Substitutions in an antibody Fv modelled against a Cry22Aa Ig-like domain-containing protein

An exposed β-sheet poses an awkward chemical problem for a binder. Charged side chains lie beside small nonpolar patches, and any polar group that loses its water on binding needs a suitable partner in return. The site examined here, made largely of strands and adjoining loops, belonged to a bacterial pesticidal crystal protein Cry22Aa Ig-like domain-containing protein. All structures and outcomes described below were computed, and none rests on a measured affinity.

Target sequence: MNKLLQSLSALGVSATLVTPNLNADATTNTTPQIKGANDIVIKKGQDYNLLNGISAFDKEDGDLTDKIKVDGQIDTSKSGKYQIKYHVTDSDGAIKISTRYIEVK

Starting Fv sequences: VH: EVQLVQSGAEVKKPGESLKISCKGSGYSFTSYWIAWVRQMPGKGLEWMGMIYPDDSDTRYSPSFQGQVTISADKSITTAYLQWSSLKASDTAMYYCARDEEDPRDGLGYWGQGTLVTVSS VL: DIVMTQTPLSSPVTLGQPASISCRSSQSLLSDDGDNLLSWLQQRPGQPPRLLIYKASNRASGVPDRFSGSGAGTDFTLKISRVEAEDVGVYYCMQNVKLPGTFGGGTKVEIK

This is the structural model for those sequences.
């Protein structure tokens, strides 16, 4: 702000420094990453674990794989395309969602 | 249709325990976070915490950590908010709410509220 | 915690006229995915809250198009283009970019 009181929230002109540190923090939370949620094709009747090959990582929290939540189901006895969503919420509340399609043929 | 139906109003004395409920229907109960929100008389809304019923992943606001217990029984599609020892300052309306289909879209579905009155 | 500041506290409005409600956050609500995770809720007298707007500008299902949201970063606005009697109530902004979720203090819209 005002340079007179030193805080960023002032729009005062200071020739030496620009200090936006009390304004909005564009990086308040790093979004976690999910890997392995690519589209696949499986055979009718094949057993398939929806978490197979799926992992999650966050810079601050590290490995979040055991916190991944799965939305959706497959019926391997019926041909079709099935939408599966994986999501993870880190300790700061940032959410990552990854969507895949699993086709049963 | 998605519905959240809460247990009825409660009149309690300080020091008593209480467990209020939020029954979800019309959707896959285990696949969505359920949040609890407090509204003190004449005041605004306060986020208390949330639970993911499938695995009981539970997150609390720091202001409510250790003050309440959030739980769920997925076999009867019900979430709970519980106090071990009520205070007069717990007098408030308590809402349960479910996230939208995309949890980043916020709290799309709300229960009708449970009024809790704690007085001597 | 992210502090959410709403103005005005009360907005008396002539029926059929516009209303505008401001919400400012102490931190950016912009997620890494490019969305501003800011919601607007309506609470009519004696009713639970109702989601109006999500991700700053998207109307929730069943919400009339006289409601619109705008803004980014730390500054957000809810507008009602023509206030109707059923719009009386308290409006809250909420952020869900960071735990704990936090709400603004509310703005009461009433007919004068």
């Amino acid at each position: 702000m005002n340079k007179l009181l030193q805080s960023l929230s002032a729009l005062g002109v200071s020739a030496t420094l620009v200090t936006p540190n009390l304004n909005a923090d564009a990086t308040t939370n790093t979004t976690p990453q999910i890997k392995g949620a690519n589209d696949i094709v499986i055979k009718k009747g094949q057993d398939y674990n929806l978490l197979n090959g799926i992992s999650a990582f966050d810079k601050e929290d590290g490995d979040l794989t055991d916190k991944i939540k799965v939305d959706g189901q497959i019926d391997t006895s019926k041909s079709g395309k099935y939408q599966i969503k994986y999501h993870v919420t880190d300790s700061d509340g940032a959410i990552k969602i990854s969507t895949r399609y699993i086709e049963v043929k | 249709e998605v519905q959240l139906v809460q247990s009825g109003a409660e009149v309690k004395k300080p020091g008593e325990s209480l467990k209020i409920s939020c029954k979800g229907s019309g959707y896959s109960f285990t696949s969505y976070w359920i949040a609890w929100v407090r509204q003190m008389p004449g005041k605004g809304l306060e986020w208390m915490g949330m639970i993911y019923p499938d695995d009981s992943d539970t997150r609390y606001s720091p202001s409510f950590q250790g003050q309440v217990t959030i739980s769920a029984d997925k076999s009867i599609t019900t979430a709970y908010l519980q106090w071990s020892s009520l205070k007069a300052s717990d007098t408030a309306m308590y809402y349960c709410a479910r996230d939208e289909e995309d949890p980043r879209d916020g709290l799309g579905y709300w229960g009708q509220g449970t009024l809790v009155t704690v007085s001597s | 915690d992210i502090v959410m500041t709403q103005t005005p506290l009360s907005s008396p409005v002539t029926l059929g006229q516009p209303a505008s409600i401001s919400c400012r956050s102490s931190q950016s609500l912009l997620s890494d995915d490019g969305d501003n995770l800011l919601s607007w809720l309506q609470q009519r007298p004696g009713q639970p809250p109702r989601l109006l707007i999500y991700k700053a500008s998207n109307r929730a299902s069943g919400v009339p198009d006289r409601f619109s949201g705008s803004g980014a970063g730390t500054d957000f606005t809810l507008k009602i283009s023509r206030v109707e009697a059923e719009d009386v109530g308290v409006y809250y902004c909420m952020q869900n970019v960071k735990l704990p979720g936090t709400f603004g203090g509310g703005t009461k819209v009433e007919i004068k």

Binder residues carry the prefix H: for the heavy chain or L: for the light chain, and target residues have no prefix. Numbering runs sequentially along each chain and follows no antibody scheme. Each mutant was compared with the parent, meaning the best design up to that point.

In the starting model, H:Trp33, H:Tyr52, H:Asp55 and H:Asp57 surrounded target Lys69, while H:Arg59 hydrogen-bonded to the backbone of Thr89 and Asp90. CDR-H3 lay over Ile95 and Ile97, and the light chain reached Thr31, Asp92, Gly93 and Lys96.

Substitution of H:arginine 104 to glutamine, in CDR-H3, came out behind in the prediction. The arginine had rested against target Ile95, whereas the mutant could not be placed on the target with confidence. A shorter, neutral side chain may have covered this strand less well.

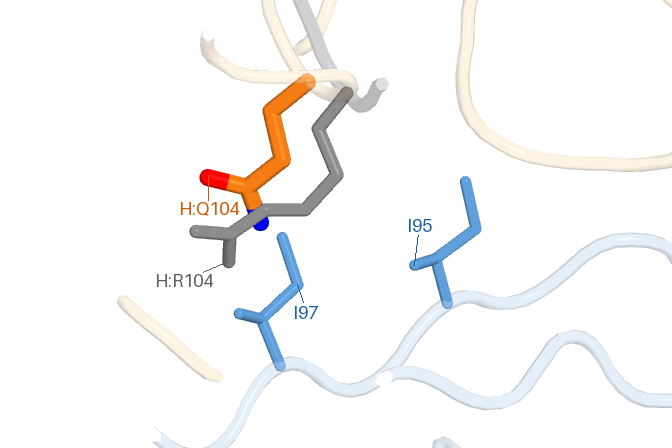
H:arginine 104 to glutamine is overlaid on the parent's pose, with the old side chain in gray, the new one in orange and target Ile95 and Ile97 in blue. These views use one predicted model apiece and draw its polar contacts as dashes; some don't hold up in repeat predictions, and the text doesn't count them.

Changing L:aspartate 32 to serine, in CDR-L1, also came out behind. The aspartate had lain against target Thr31 and hydrogen-bonded to its backbone and side chain. No reliable pose emerged for serine, which perhaps lacked the reach or charge to serve the same role.

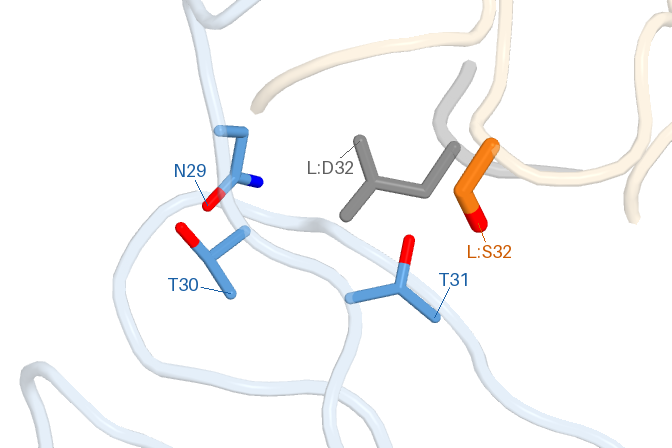
L:aspartate 32 to serine is overlaid on the parent's pose beside target Asn29, Thr30 and Thr31.

The mutant with L:glutamine 27 to threonine, in the same loop, came out level with the parent and was not retained. The glutamine had only grazed target Asp25, so there was probably little to lose, although the mutant's own placement was uncertain.

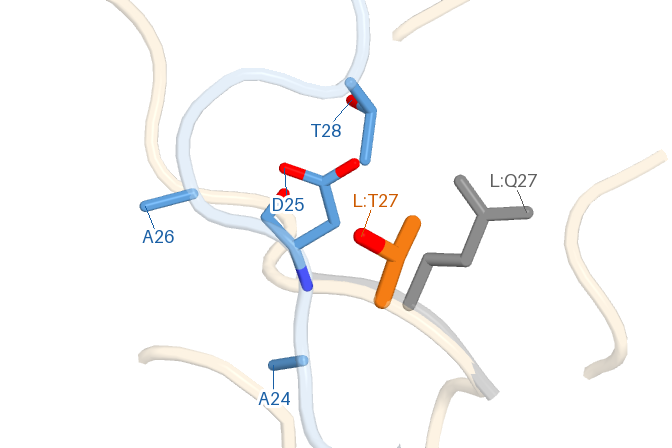
L:glutamine 27 to threonine is superimposed on the parent's pose near target Ala24, Asp25, Ala26 and Thr28.

In CDR-H2, H:aspartate 57 to tyrosine fell behind in the prediction. The aspartate had packed against target Lys69 and formed a salt bridge with it. The mutant gave no dependable pose, but a bulky, neutral ring would not be expected to replace that charge pairing.

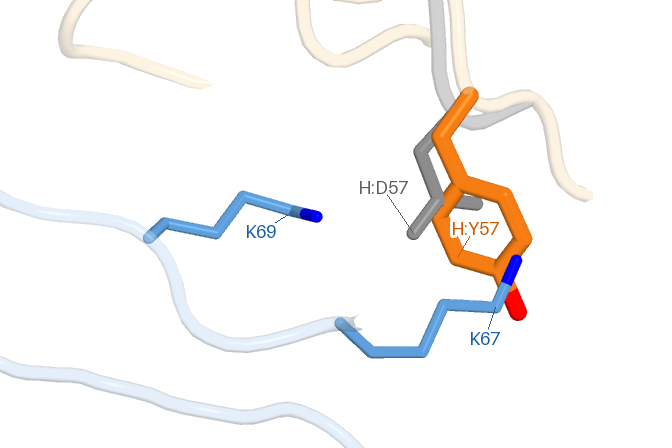
H:aspartate 57 to tyrosine is overlaid on the parent's pose with target Lys67 and Lys69.

Substitution of H:glutamate 101 to serine, in CDR-H3, came out ahead in the prediction, and this mutant became the parent. The glutamate had made no persistent contact, and the serine merely brushed target Asp71 and Lys85. The pose shifted, however, so that H:Asp102 packed against Ile97 and H:Arg104 hydrogen-bonded to the Ile95 backbone. The benefit therefore seemed indirect: removing an unpaired negative charge near Asp71 may have let the loop settle against the sheet.

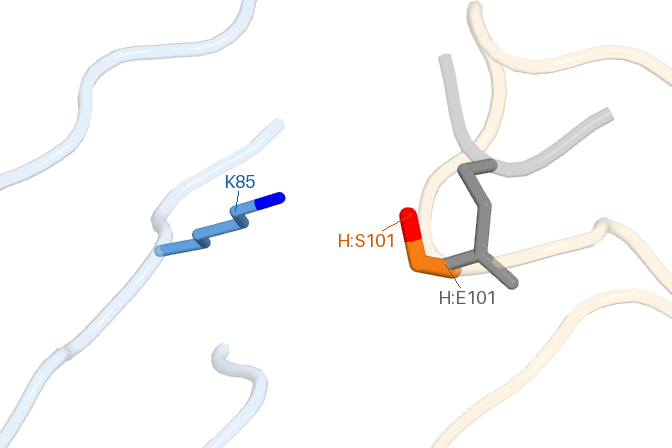
H:glutamate 101 to serine is shown beside target Lys85.

On this new parent, H:arginine 104 to valine came out far behind. The arginine now combined its backbone hydrogen bond to Ile95 with packing on Ile97, while the mutant had no well-defined pose. Although valine is hydrophobic like those isoleucines, its short, branched side chain probably could not span the same distance, and it cannot donate a hydrogen bond.

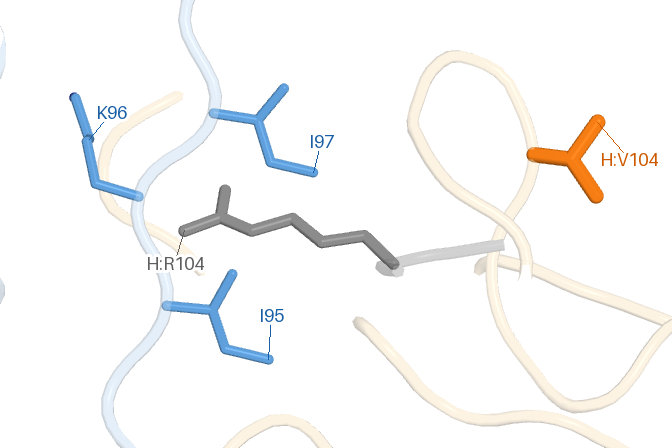
H:arginine 104 to valine is overlaid on the parent's pose along target Ile95, Lys96 and Ile97.

At the adjacent position, H:proline 103 to leucine also finished far behind in the prediction. The proline ring had sat against target His87 and Ile95, and the leucine mutant could not be positioned reliably. Proline restricts the backbone, so the substitution may have disturbed both a compact fit and the shape of CDR-H3.

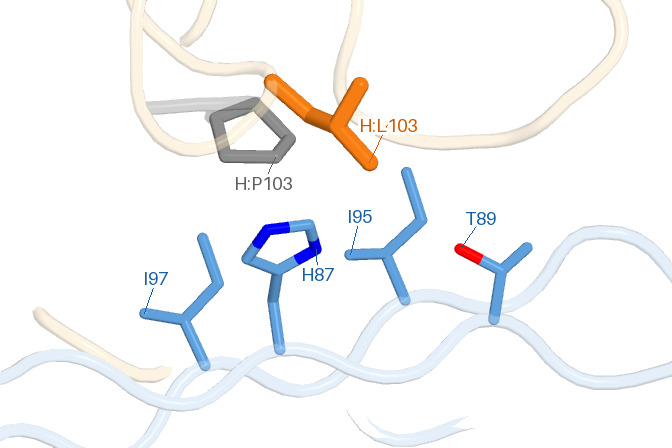
H:proline 103 to leucine is shown with target His87, Thr89, Ile95 and Ile97.

Changing H:tryptophan 33 to isoleucine, in CDR-H1, left the prediction about even, and the parent was kept. The indole had packed against target Lys69, whereas isoleucine made no lasting contact. Elsewhere, H:Arg104 lost its hydrogen bond to Ile95, while L:Leu99 gained packing on Ile95 and a backbone-to-backbone hydrogen bond with Gly93. These losses and gains may have offset one another.

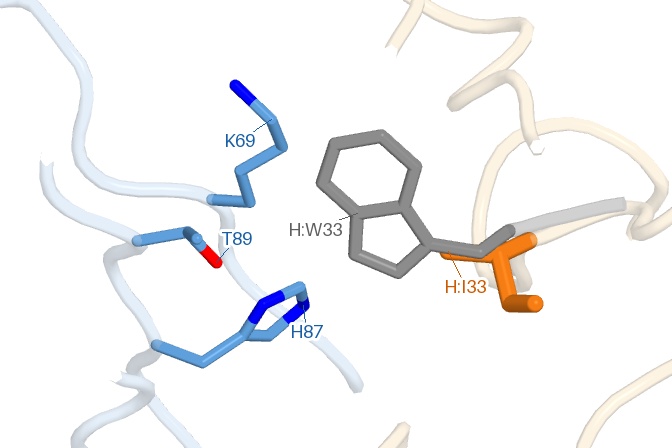
H:tryptophan 33 to isoleucine is shown with target Lys69, His87 and Thr89.

The mutant carrying H:serine 101 to arginine came out level as well and was not carried forward. Serine had lightly touched target Asp71 and Lys85, and arginine only skimmed Asp71 without forming a salt bridge. The position apparently tolerated a long, flexible, positive side chain but drew no benefit from it.

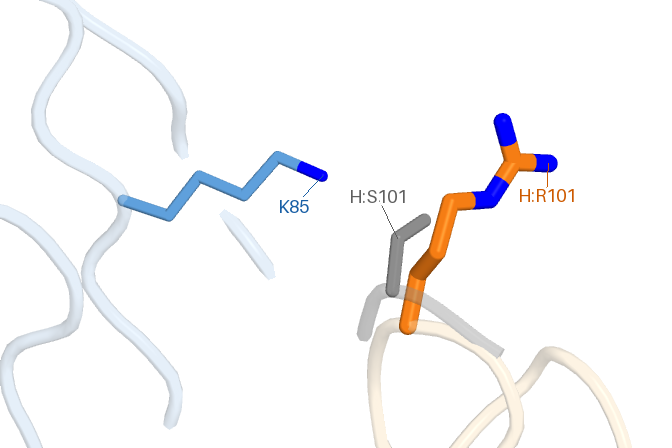
H:serine 101 to arginine is shown beside target Lys85.

Substitution of H:serine 101 to tyrosine came out far behind in the prediction. Serine's contacts had been marginal, so their loss was an unlikely cause, and the mutant yielded no trustworthy pose to inspect. Since arginine had been tolerated, the rigid bulk of the ring was a more plausible obstacle than length alone.

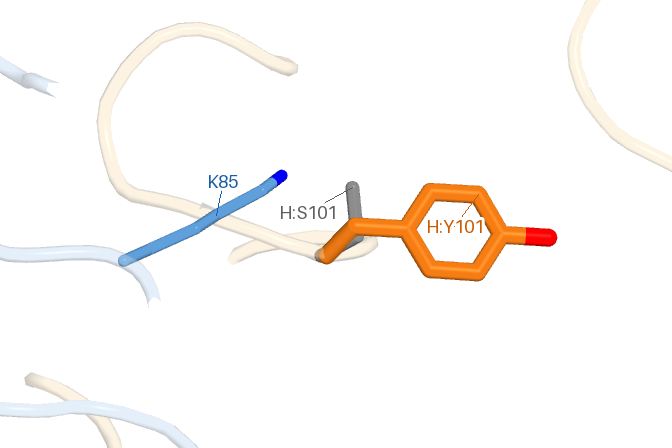
H:serine 101 to tyrosine is superimposed on the parent's pose beside target Lys85.

In CDR-L1, L:aspartate 32 to arginine fell far behind the parent. In the parent's pose the aspartate packed on target Thr31 and formed a salt bridge with Lys96, whereas the mutant's placement was unresolved. Charge reversal probably turned attraction into repulsion. Together with the earlier serine mutant, this suggested a preference for a carboxylate here.

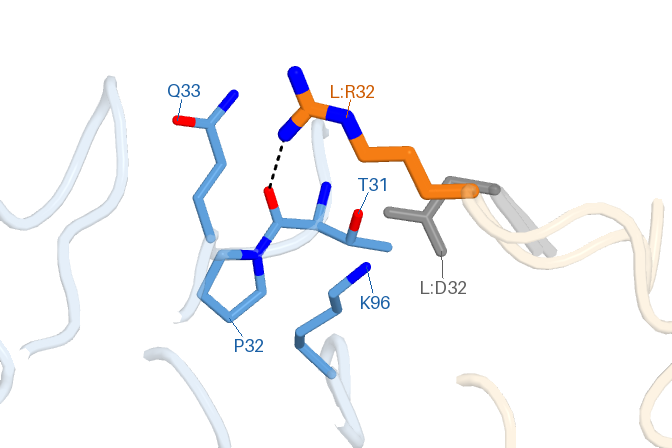
L:aspartate 32 to arginine is shown with target Thr31, Pro32, Gln33 and Lys96.

Changing L:glutamine 27 to arginine made no appreciable difference to the prediction, and the parent stood. Neither side chain held a steady contact with the target, consistent with a peripheral position. The hydrogen bond from H:Arg104 to Ile95 again disappeared without evident cost.

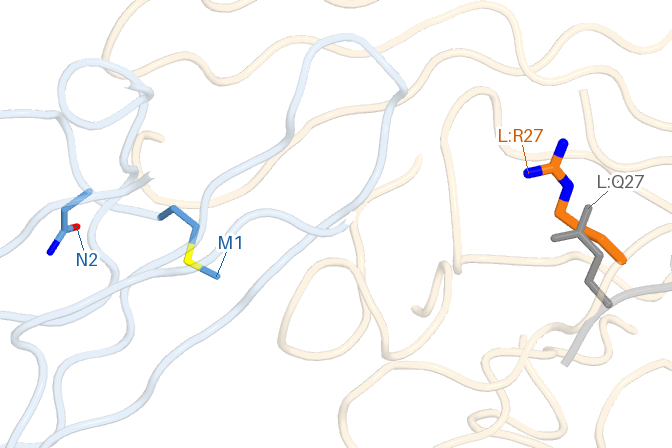
L:glutamine 27 to arginine is shown with target Met1 and Asn2.

The mutant with H:aspartate 57 to proline came out far behind. The aspartate had still been packed against target Lys69 in a salt bridge, and no convincing pose was found without it. Like tyrosine, proline removed the negative charge, and it may also have distorted the CDR-H2 backbone.

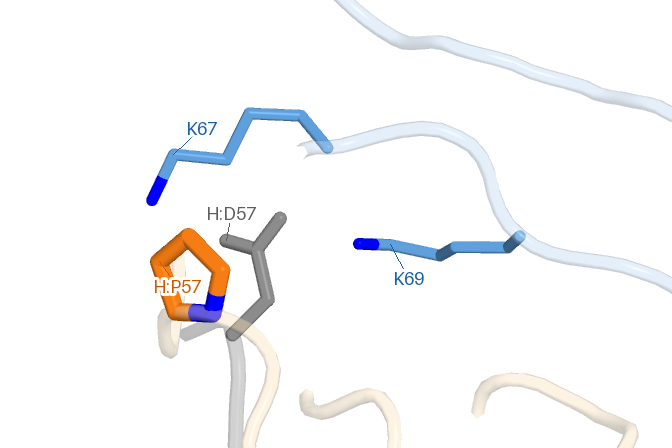
H:aspartate 57 to proline is overlaid on the parent's pose with target Lys67 and Lys69.

In CDR-L3, L:leucine 99 to tyrosine came out on a par with the parent and was not adopted. Leucine had rested on target Gly93, while tyrosine packed against Thr89 and Ile95 and made a main-chain hydrogen bond with Gly93. The contacts did not explain why this brought no advantage, although such a hydrogen bond does not require a tyrosine side chain.

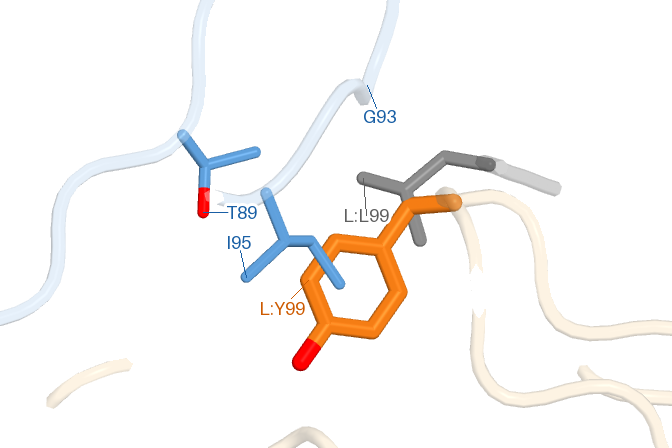
L:leucine 99 to tyrosine is shown with target Thr89, Gly93 and Ile95.

Substitution of H:tyrosine 52 to methionine, in CDR-H2, ended far behind in the prediction. The ring had lain against target Lys69 and His87, and the mutant could not be modelled in a reliable position. A flat aromatic face suits both a lysine chain and a histidine ring, and flexible methionine was presumably a poor replacement.

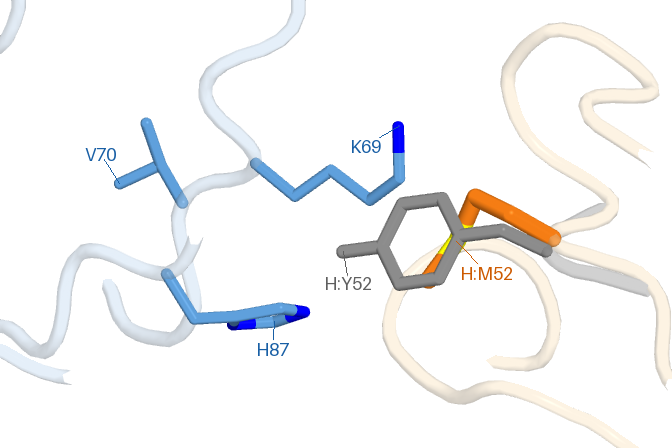
H:tyrosine 52 to methionine is overlaid on the parent's pose near target Lys69, Val70 and His87.

Changing H:arginine 104 to asparagine came out behind. Arginine had engaged the Ile95 backbone and Ile97, whereas the mutant's pose remained uncertain. Glutamine, valine and asparagine are all shorter and uncharged, and other mutants had shed the hydrogen bond without penalty, so reach or positive charge probably mattered more than that bond alone.

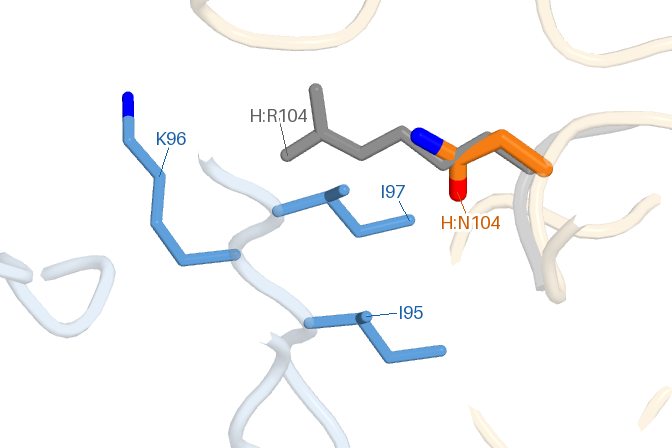
H:arginine 104 to asparagine is shown with target Ile95, Lys96 and Ile97.

In CDR-H1, H:tyrosine 32 to lysine came out far ahead in the prediction and was carried into a new parent alongside H:Ser101. Tyrosine had scarcely reached target Asp71, but lysine packed against it and formed a salt bridge. H:Ser31 also gained a hydrogen bond to Asp71, L:Lys98 packed on Asp92, and L:Leu99 made a main-chain hydrogen bond with Gly93. Giving Asp71 a complementary charge was the likeliest source of the gain.

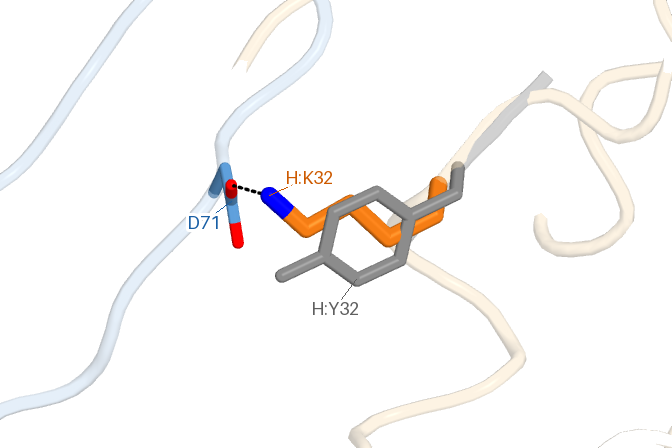
H:tyrosine 32 to lysine is shown beside target Asp71.

The mutant with H:aspartate 55 to glutamine, in CDR-H2, came out ahead of that parent and replaced it. Aspartate had packed on target Lys69 and formed a salt bridge with it. Glutamine hydrogen-bonded to Lys69, packed on both Lys67 and Lys69, and hydrogen-bonded to the backbone of Lys67 and Ile68. The pose shifted, bringing H:Arg59 close to the like charge of Lys69, and packing was lost between H:Lys32 and Asp71, L:Lys98 and Asp92, and L:Leu99 and Thr89. A longer amide able to donate and accept hydrogen bonds apparently outweighed these costs, perhaps because H:Asp57 still paired with Lys69.

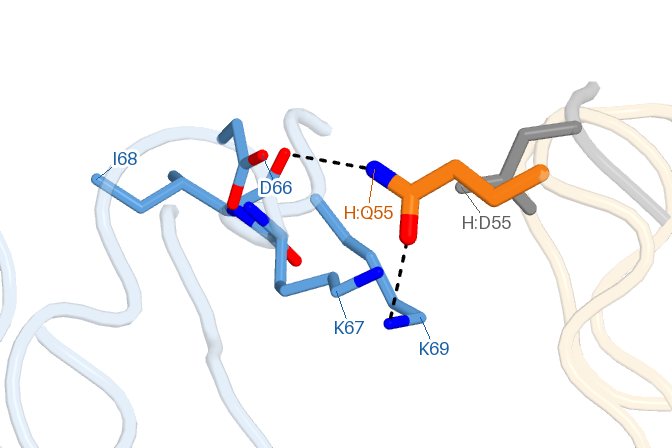
H:aspartate 55 to glutamine is shown with target Asp66, Lys67, Ile68 and Lys69.

The best design overall combined H:tyrosine 32 to lysine, H:aspartate 55 to glutamine and H:glutamate 101 to serine. It came out far ahead of the starting Fv in the prediction, and its interface was modelled with moderate confidence.

Final Fv sequences: VH: EVQLVQSGAEVKKPGESLKISCKGSGYSFTSKWIAWVRQMPGKGLEWMGMIYPDQSDTRYSPSFQGQVTISADKSITTAYLQWSSLKASDTAMYYCARDESDPRDGLGYWGQGTLVTVSS VL: DIVMTQTPLSSPVTLGQPASISCRSSQSLLSDDGDNLLSWLQQRPGQPPRLLIYKASNRASGVPDRFSGSGAGTDFTLKISRVEAEDVGVYYCMQNVKLPGTFGGGTKVEIK

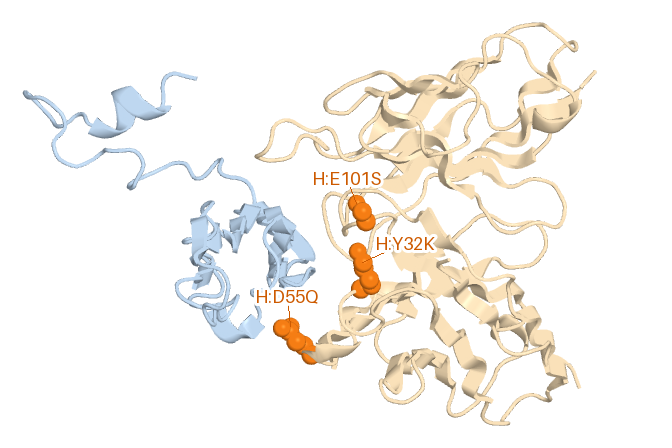
The whole final complex is shown with the target in pale blue, the binder in pale orange and the side chains that differ from the start as orange spheres.

Taken together, the predictions favored a binder that matched the target's charges locally: lysine at H:32 opposite Asp71, aspartate at H:57 opposite Lys69 and aspartate at L:32 opposite Lys96. L:Asp33 and H:Asp102 also paired with Lys96 and Lys85, respectively, but were never varied. Around Lys69 and His87, the models preferred an aromatic ring at H:52, a compact proline at H:103 and, at H:55, a neutral amide long enough to reach the target backbone. The strand bearing Ile95 and Ile97 was best served by arginine at H:104.

Positions H:33, L:27 and L:99 tolerated the substitutions tried, and H:101 accepted serine or arginine. The predictions disfavored glutamate or tyrosine at H:101, loss of the carboxylates at H:57 and L:32, flexible chains in place of the rings at H:52 and H:103, and shorter, neutral side chains at H:104.